# A helical minibinder against a CapD-like domain

The starting design was an 89-residue helical minibinder set against a bacterial polysaccharide biosynthesis protein containing a CapD-like domain. All structures and binding effects described here were predicted by computation, and none was measured.

Target sequence: MIPFFKQLLEEGKTELPITDLKMTRFWMVLDDAVDLVLKALNESKGGETFVFKNPSFLITELAKALNPNRTIKEIGIREGEKIHEVMITRDDANYTYDYGDYFIIYPHFEWWSNEKVKSGGKLIPKDWDYNSGTNDWWLDAKELGKRIAKLDIKY

Starting design: SSRELRELKRILREMADIYYEEAEDNGDDDALEVAEMLEEIYQFFAAAPDNTDAREVLRRPFAGGDAMKRYRVIVRAISQAKALERASQ

Backbone model:
């Protein structure tokens, strides 16, 4: 999304298209994704899924951070587009444990039913999910601007 | 480390082959889509010299598409490959 908005601004466009004004996403940068891959490679015992905790942001706050003087055009939800990003579903919640900086979703295999394997984490609440719209950690335009400045080096 | 890169390439090759077989055996278009993505990712890693640090390769931008989806596919492939190894013990 950031490269798309930056391209429009470089082309001199006066409006930034946004699907819906309530749209949110998780902020995850390249290094976070790389760290996750390497963590899984070195630490996974097989079958479990690691999910790092990340802050959320409104897309409108991202647009403001990129160009506070540009207007925003709400273009409506397109087919298959989600307002919020879901990282852990309600169906997975019974198998998800909170380890502080990350979650682990455990598989249903019998050899994973051992409570000692899961003893380092805290089971998340029933009927909970991890989605970008209900997160407890948020970035506003100022905080996004700082993070974008760290990334906007040579990409 | 270069050891990590070699292990990633092995896992990606193994899981791509497994998904290709699933697609062929069952006519499963979803399995074919996953197999093709894993193949593309494998070729992306295979293009790097064998002694390249895995972190360096992982930091390179993927051509086209949703880069974060590709990282999630890699993480899933790692977990599945390790689960298969453990189940065979």
């Amino acid at each position: 999304m950031i490269p798309f908005f930056k391209q429009l601004l470089e082309e001199g466009k006066t409006e930034l298209p946004i699907t819906d004004l309530k749209m949110t996403r998780f902020w995850m940068v390249l290094d976070d994704a790389v760290d996750l891959v390497l963590k899984a490679l070195n630490e996974s015992k097989g079958g479990e899924t690691f999910v790092f905790k990340n802050p959320s942001f409104l897309i409108t706050e991202l647009a403001k951070a990129l160009n506070p003087n540009r207007t925003i055009k709400e273009i409506g939800i397109r087919e298959g587009e989600k307002i919020h990003e879901v990282m852990i579903t309600r169906d997975d919640a019974n198998y998800t444990y909170d380890y502080g900086d990350y979650f682990i979703i455990y598989p249903h295999f019998e050899w994973w039913s051992n409570e000692k394997v899961k003893s380092g984490g805290k089971l998340i609440p029933k009927d909970w999910d991890y989605n970008s719209g209900t997160n407890d950690w948020w970035l506003d335009a100022k905080e996004l601007g700082k993070r974008i400045a760290k990334l906007d080096i040579k990409y | 480390s270069s050891r990590e890169l070699r292990e990633l390439k092995r896992i990606l090759r193994e899981m791509a082959d497994i998904y290709y077989e699933e697609a062929e055996d069952n006519g499963d278009d979803d399995a074919l889509e996953v197999a093709e993505m894993l193949e593309e990712i494998y070729q992306f890693f295979a293009a790097a010299p064998d002694n390249t640090d895995a972190r360096e390769v992982l930091r390179r931008p993927f051509a086209g598409g949703d880069a974060m989806k590709r990282y999630r596919v890699i993480v899933r492939a790692i977990s599945q490959a390790k689960a298969l190894e453990r189940a065979s013990q």

The binder's first, third and fourth helices gathered around a target helix with a hydrophobic face of Val34, Val37, Leu38 and Leu41. The first helix met Leu41 and Asn42, while the third formed salt bridges to Asp31 and Asp35. The fourth ran along the target helix, past the loop around Gly47, and reached Trp111.

## Along the target helix

The first step, A54W in the binder's third helix, left predicted binding about the same. Ala54 had only grazed the target's Leu38, whereas tryptophan covered Val34, Val37 and Leu38. The binder's Arg55, however, lost its salt bridge to Asp35 and its contact with Leu38, which may have offset the gain. The change was not kept.

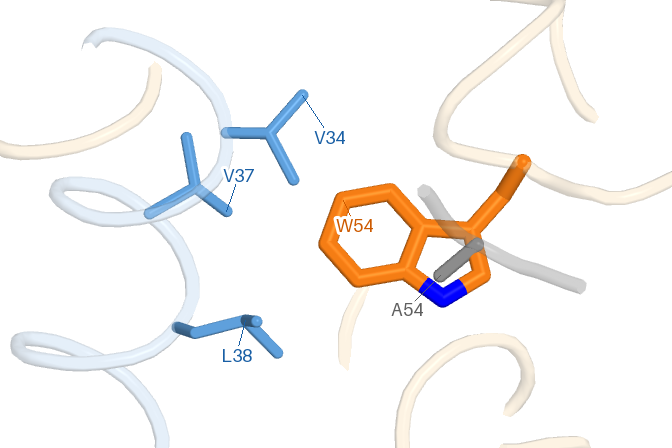
A54W beside the target's Val34, Val37 and Leu38, with the old binder overlaid on the new pose; in close-ups the old side chain is gray, the new one orange and target residues blue. Here and below, any dashes link polar atoms that lie close in one sampled model; the description keeps to bonds found in a majority of the models.

L58M, one turn further along, was expected to leave affinity essentially unchanged. Methionine, a flexible hydrophobe of similar size, lay against the target's Val34, Val37 and Leu38 just as leucine had.

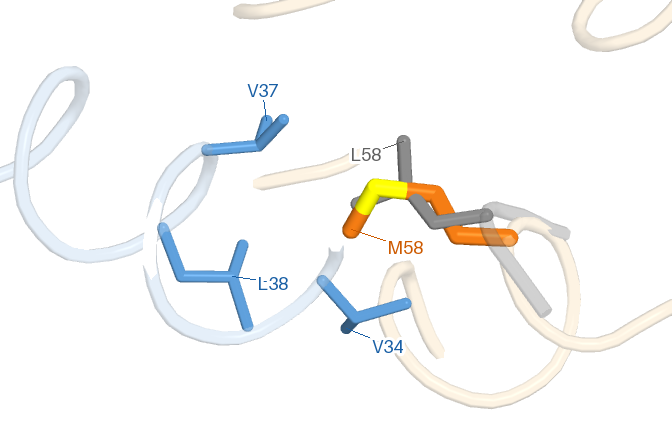
L58M with the target's Val34, Val37 and Leu38.

With L58F, predicted binding again matched that of the parent sequence. The aromatic ring kept both target valines but no longer touched Leu38, which the binder's Glu4 now contacted.

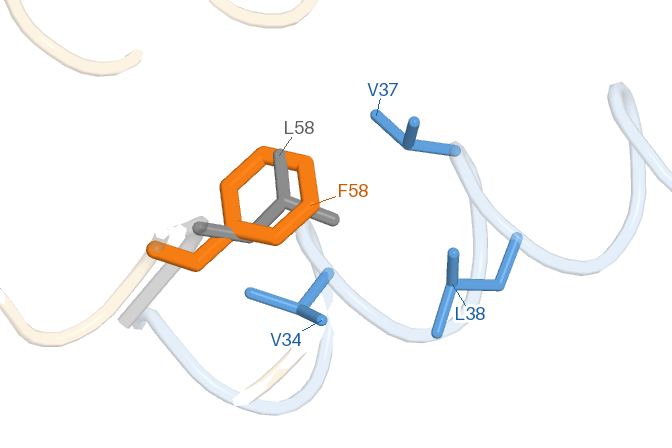
L58F with the target's Val34, Val37 and Leu38.

L58D was also predicted to bind about as well as the parent sequence. Aspartate, short and charged, made no lasting contact with the target, and the binder's Leu8 came away from Leu41. The contacts do not explain why losing this hydrophobic packing cost so little. Leu58 was retained.

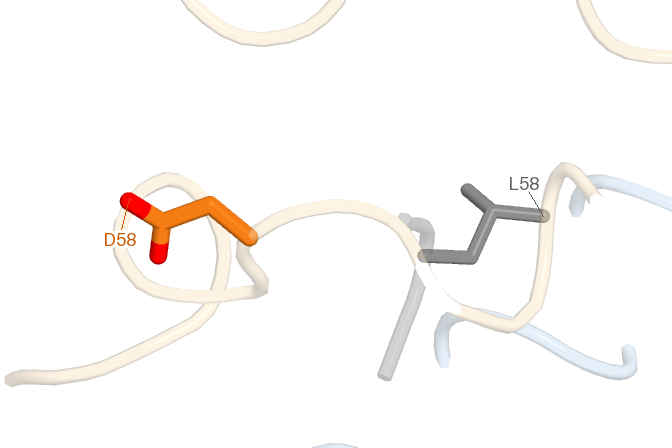
L58D, with the old binder overlaid on the new pose and no target residue near enough to be drawn.

In the fourth helix, I78Y was predicted to bind far worse. Ile78 had rested on the target's Ala40 and Leu41. Tyrosine kept both, reached Ser44 and hydrogen-bonded to the Leu41 backbone. Yet the binder's Lys82 lost its own bond to that backbone, and Ile74 lost Val37. The ring probably took more room than the site offered and disturbed its neighbours, so isoleucine stayed.

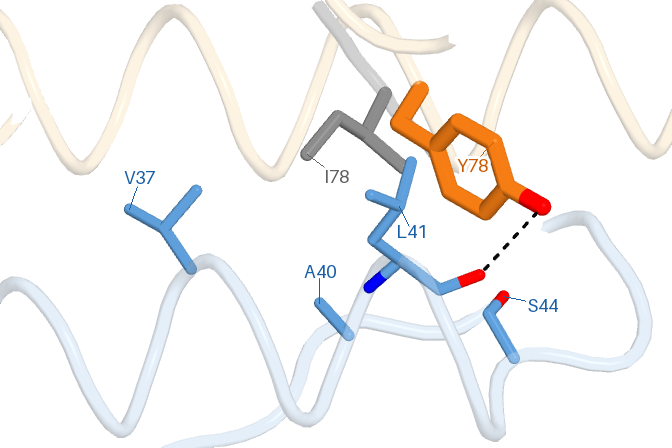
I78Y among the target's Val37, Ala40, Leu41 and Ser44.

## The edges of the interface

The paired changes A35G/A87L were expected to enhance affinity. Position 35, in the binder's second helix, had no persistent target contact before or after. Near the end of the fourth helix, leucine reached the target's Phe109 and Trp111, which Ala87 had not, and the binder's Ala83 also met Trp111. Covering these aromatic rings is a plausible source of the gain, although neither change was tested alone. This design became the parent sequence.

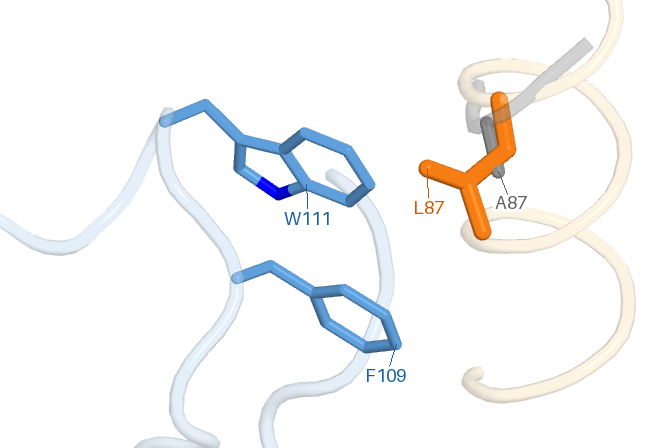
A87L next to the target's Phe109 and Trp111.

R59G had no appreciable effect on predicted binding. The binder's Arg59 had formed a salt bridge with the target's Asp31 but also lay near the like charge of Lys154. Glycine removed both interactions and only brushed Leu30 and Val34. Attraction and repulsion may have roughly cancelled, and arginine remained.

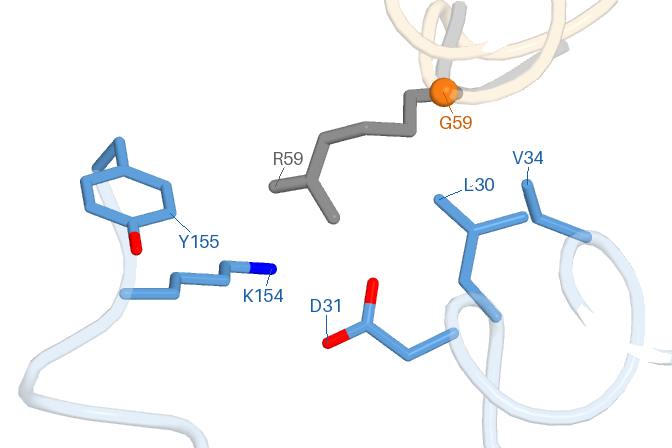
R59G near the target's Leu30, Asp31, Val34, Lys154 and Tyr155.

Expected affinity held level with E4D in the first helix. The shorter aspartate still touched the target's Leu41 but lost glutamate's hydrogen bond to Asn42. Such a bond competes with water at the rim of an interface and may have been worth little. Glu4 stayed.

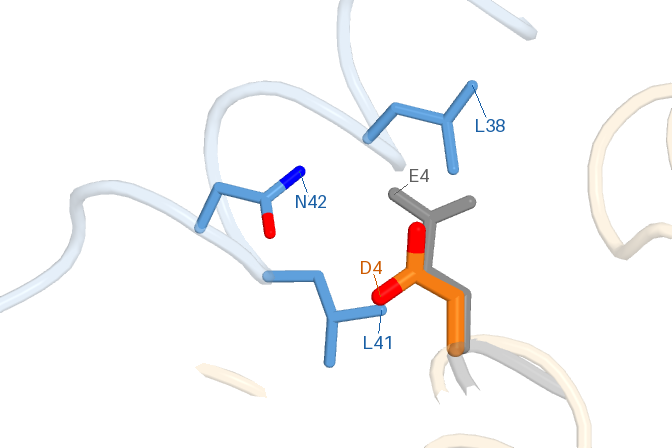
E4D beside the target's Leu38, Leu41 and Asn42.

M68S, early in the fourth helix, was predicted neither to boost nor to diminish binding. Methionine had lain against the target's Met28 and Ala33, while the small, polar serine made no steady contact. That packing seemed dispensable in this background, though the parent sequence kept Met68.

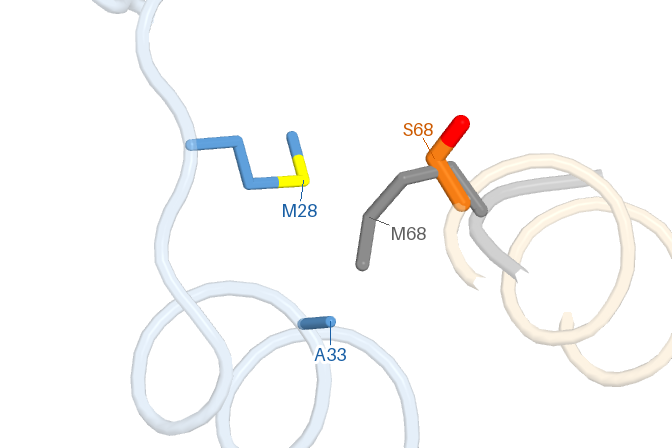
M68S with the target's Met28 and Ala33.

The next step, L8V/S79A, gave similar predicted binding and was not carried forward. Valine at binder position 8 kept the target's Leu41 but fell short of Val37. Alanine at 79 gave up serine's side-chain hydrogen bonds to the Gly47 and Glu48 backbone, while the main-chain bond to Gly47 survived. This suggested that the hydroxyl was not essential.

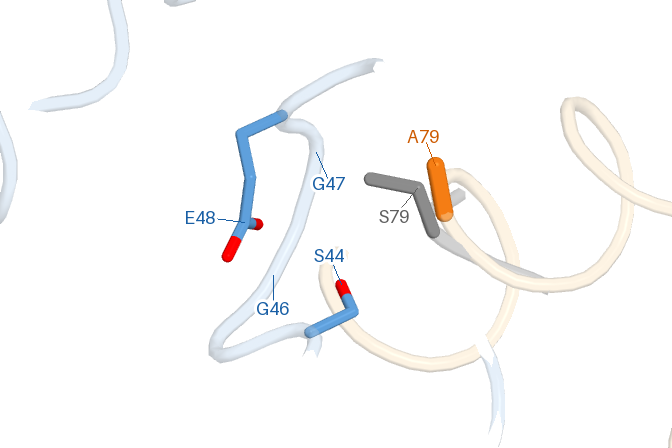
S79A against the target's Ser44, Gly46, Gly47 and Glu48.

For E7N, predicted binding was neither stronger nor weaker. The binder's Glu7 had leaned on the target's Leu41, which the shorter asparagine scarcely reached. This peripheral contact apparently contributed little, and glutamate was left in place.

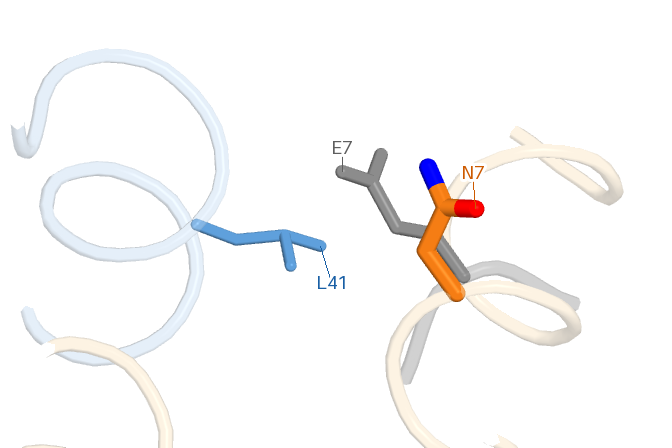
E7N beside the target's Leu41.

## Beneath the fourth helix

V75L was predicted to boost binding. The binder's Val75 had contacted the target's Leu36 and Val37. Leucine kept these and extended to Phe50 and Phe52 on a target strand. Nearby, the binder's Ala67 gained Met28, and Met68 exchanged Ala33 for Phe26. The longer side chain probably filled hydrophobic space that valine had left open, and leucine also suits a helix better. The change entered the parent sequence.

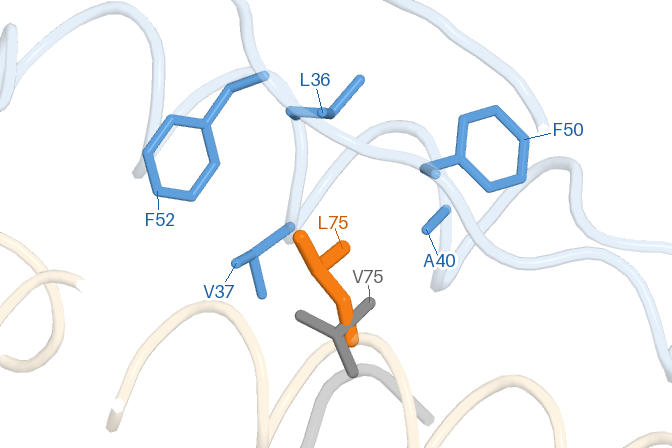
V75L among the target's Leu36, Val37, Ala40, Phe50 and Phe52.

R86I made little difference to expected affinity. The binder's Arg86 had hydrogen-bonded to the backbone of the target's Lys45 and rested against Trp111, whereas isoleucine contacted Gly46 instead. The arginine's interactions thus appeared replaceable, but the change was not adopted.

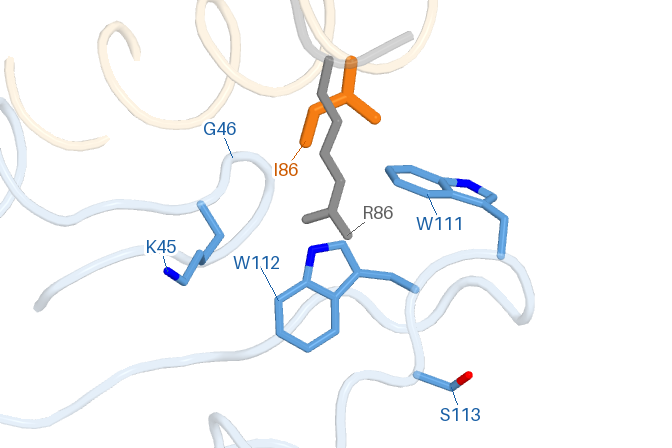
R86I near the target's Lys45, Gly46, Trp111, Trp112 and Ser113.

Predicted binding was weaker with S79Y. Tyrosine reached the target's Ala40 and Thr49 and hydrogen-bonded to the Phe50 backbone, but serine's bonds to Gly47 and Glu48 disappeared, including the main-chain one. Further back, the binder's Ala67 lost Met28, and Met68 lost Phe26 and Phe52. The ring probably prevented a close approach to the loop and shifted the helix. It was discarded.

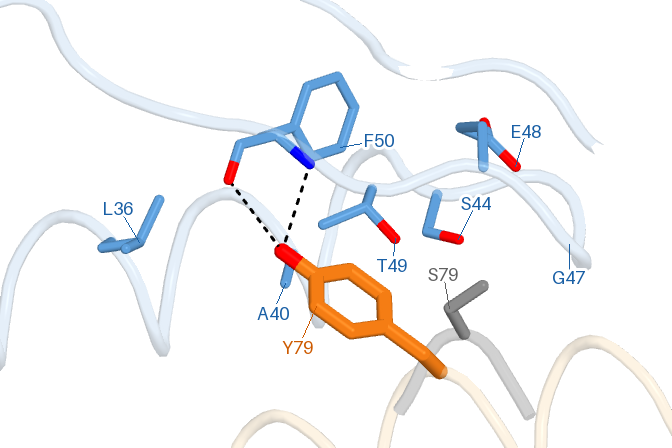
S79Y with the target's Leu36, Ala40, Ser44, Gly47, Glu48, Thr49 and Phe50.

Together, Y71R/R86L were expected to reduce affinity and were not kept. The binder's Tyr71 had lain among the target's Met28, Leu30, Ala33 and Phe52. Arginine kept Leu30 and Ala33 and gained Val37, but lost Met28 and Phe52, and contacts from Ala67 and Met68 fell away too. Leu86 merely skimmed Lys45 and Gly46. Since isoleucine had been tolerated at 86, placing a charge in the hydrophobic site at 71 was the likelier cause, though this step could not separate the two.

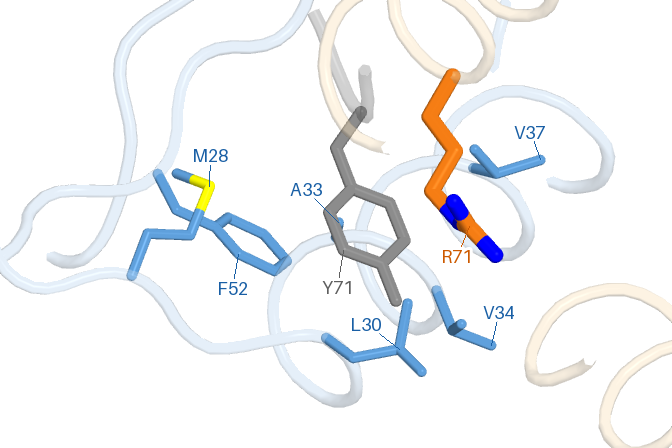
Y71R among the target's Met28, Leu30, Ala33, Val34, Val37 and Phe52.

I74F was predicted to diminish binding greatly. Phenylalanine touched the target's Val37, as isoleucine had, and the binder's Phe62 gained Leu30 and Val37. However, the binder's Tyr71 lost Leu30 and Phe52, and Met68 also lost Phe52. The larger ring seemed to rearrange the surrounding packing at the expense of the contact with the strand. Ile74 was retained.

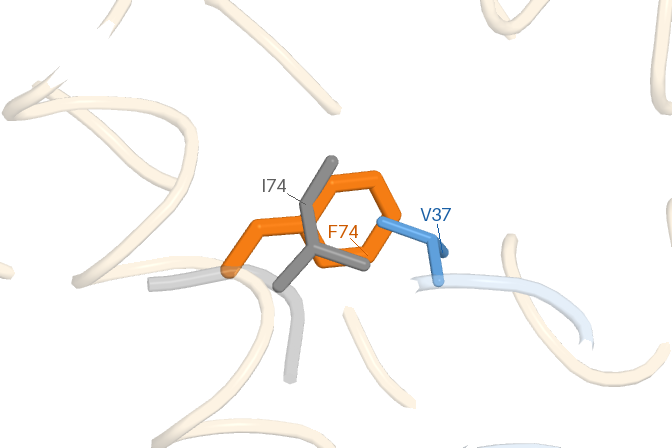
I74F beside the target's Val37.

S79G was predicted to bind better than the parent sequence and was adopted. Glycine gave up the hydroxyl's hydrogen bonds but preserved the main-chain bond to the target's Gly47, and the binder's Ala83 gained contact with Phe109. With alanine neutral in a paired change and tyrosine unfavourable, a reasonable inference is that having no side chain let the helix settle more comfortably against the loop.

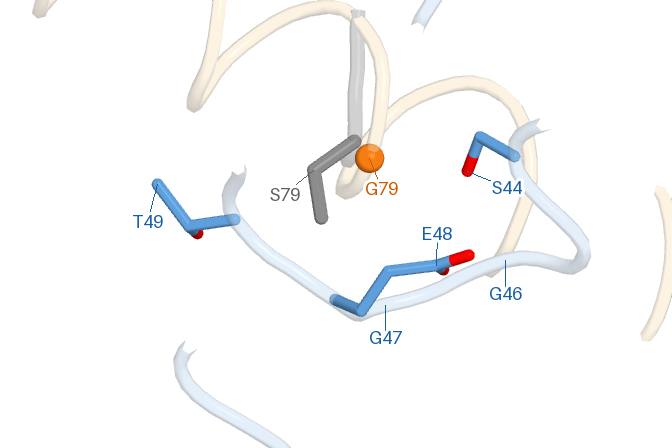
S79G against the target's Ser44, Gly46, Gly47, Glu48 and Thr49.

## The whole interface

The best design carried A35G/V75L/S79G/A87L. It was predicted to bind far better than the starting design, and its interface was modelled with confidence.

Final design: SSRELRELKRILREMADIYYEEAEDNGDDDALEVGEMLEEIYQFFAAAPDNTDAREVLRRPFAGGDAMKRYRVILRAIGQAKALERLSQ

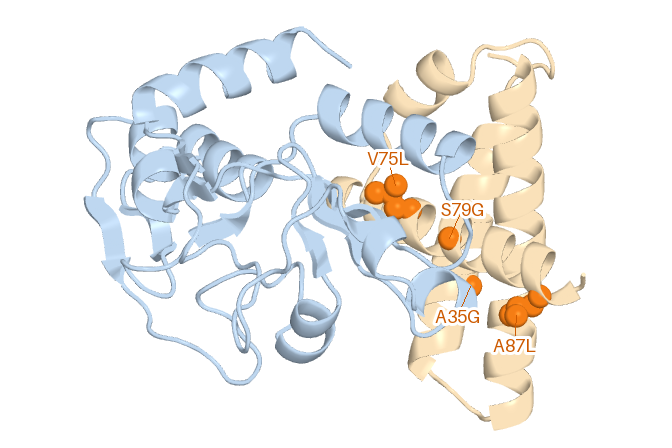
The final complex, with the target pale blue, the binder pale orange and the side chains that differ from the start as orange spheres.

The predictions favoured a binder whose fourth helix carried the interface with closely fitted hydrophobic side chains. They supported leucine at 75 to reach the target's Phe50 and Phe52, and isoleucines at 74 and 78 against Val37, Ala40 and Leu41. Position 79 did best as glycine, bonded through its main chain to Gly47. On the evidence of paired changes only, they also favoured keeping tyrosine at 71 near Met28 and Phe52, and placing leucine at 87 against Phe109 and Trp111.

Binder positions 4, 7, 54, 58, 59, 68 and 86 tolerated the single changes tried, even when a hydrogen bond or salt bridge was lost. The features to avoid, by these predictions, were bulky aromatic rings at 74, 78 and 79, and probably a charge at 71. Added bulk appeared to help only where the target had room for it without displacing neighbouring contacts.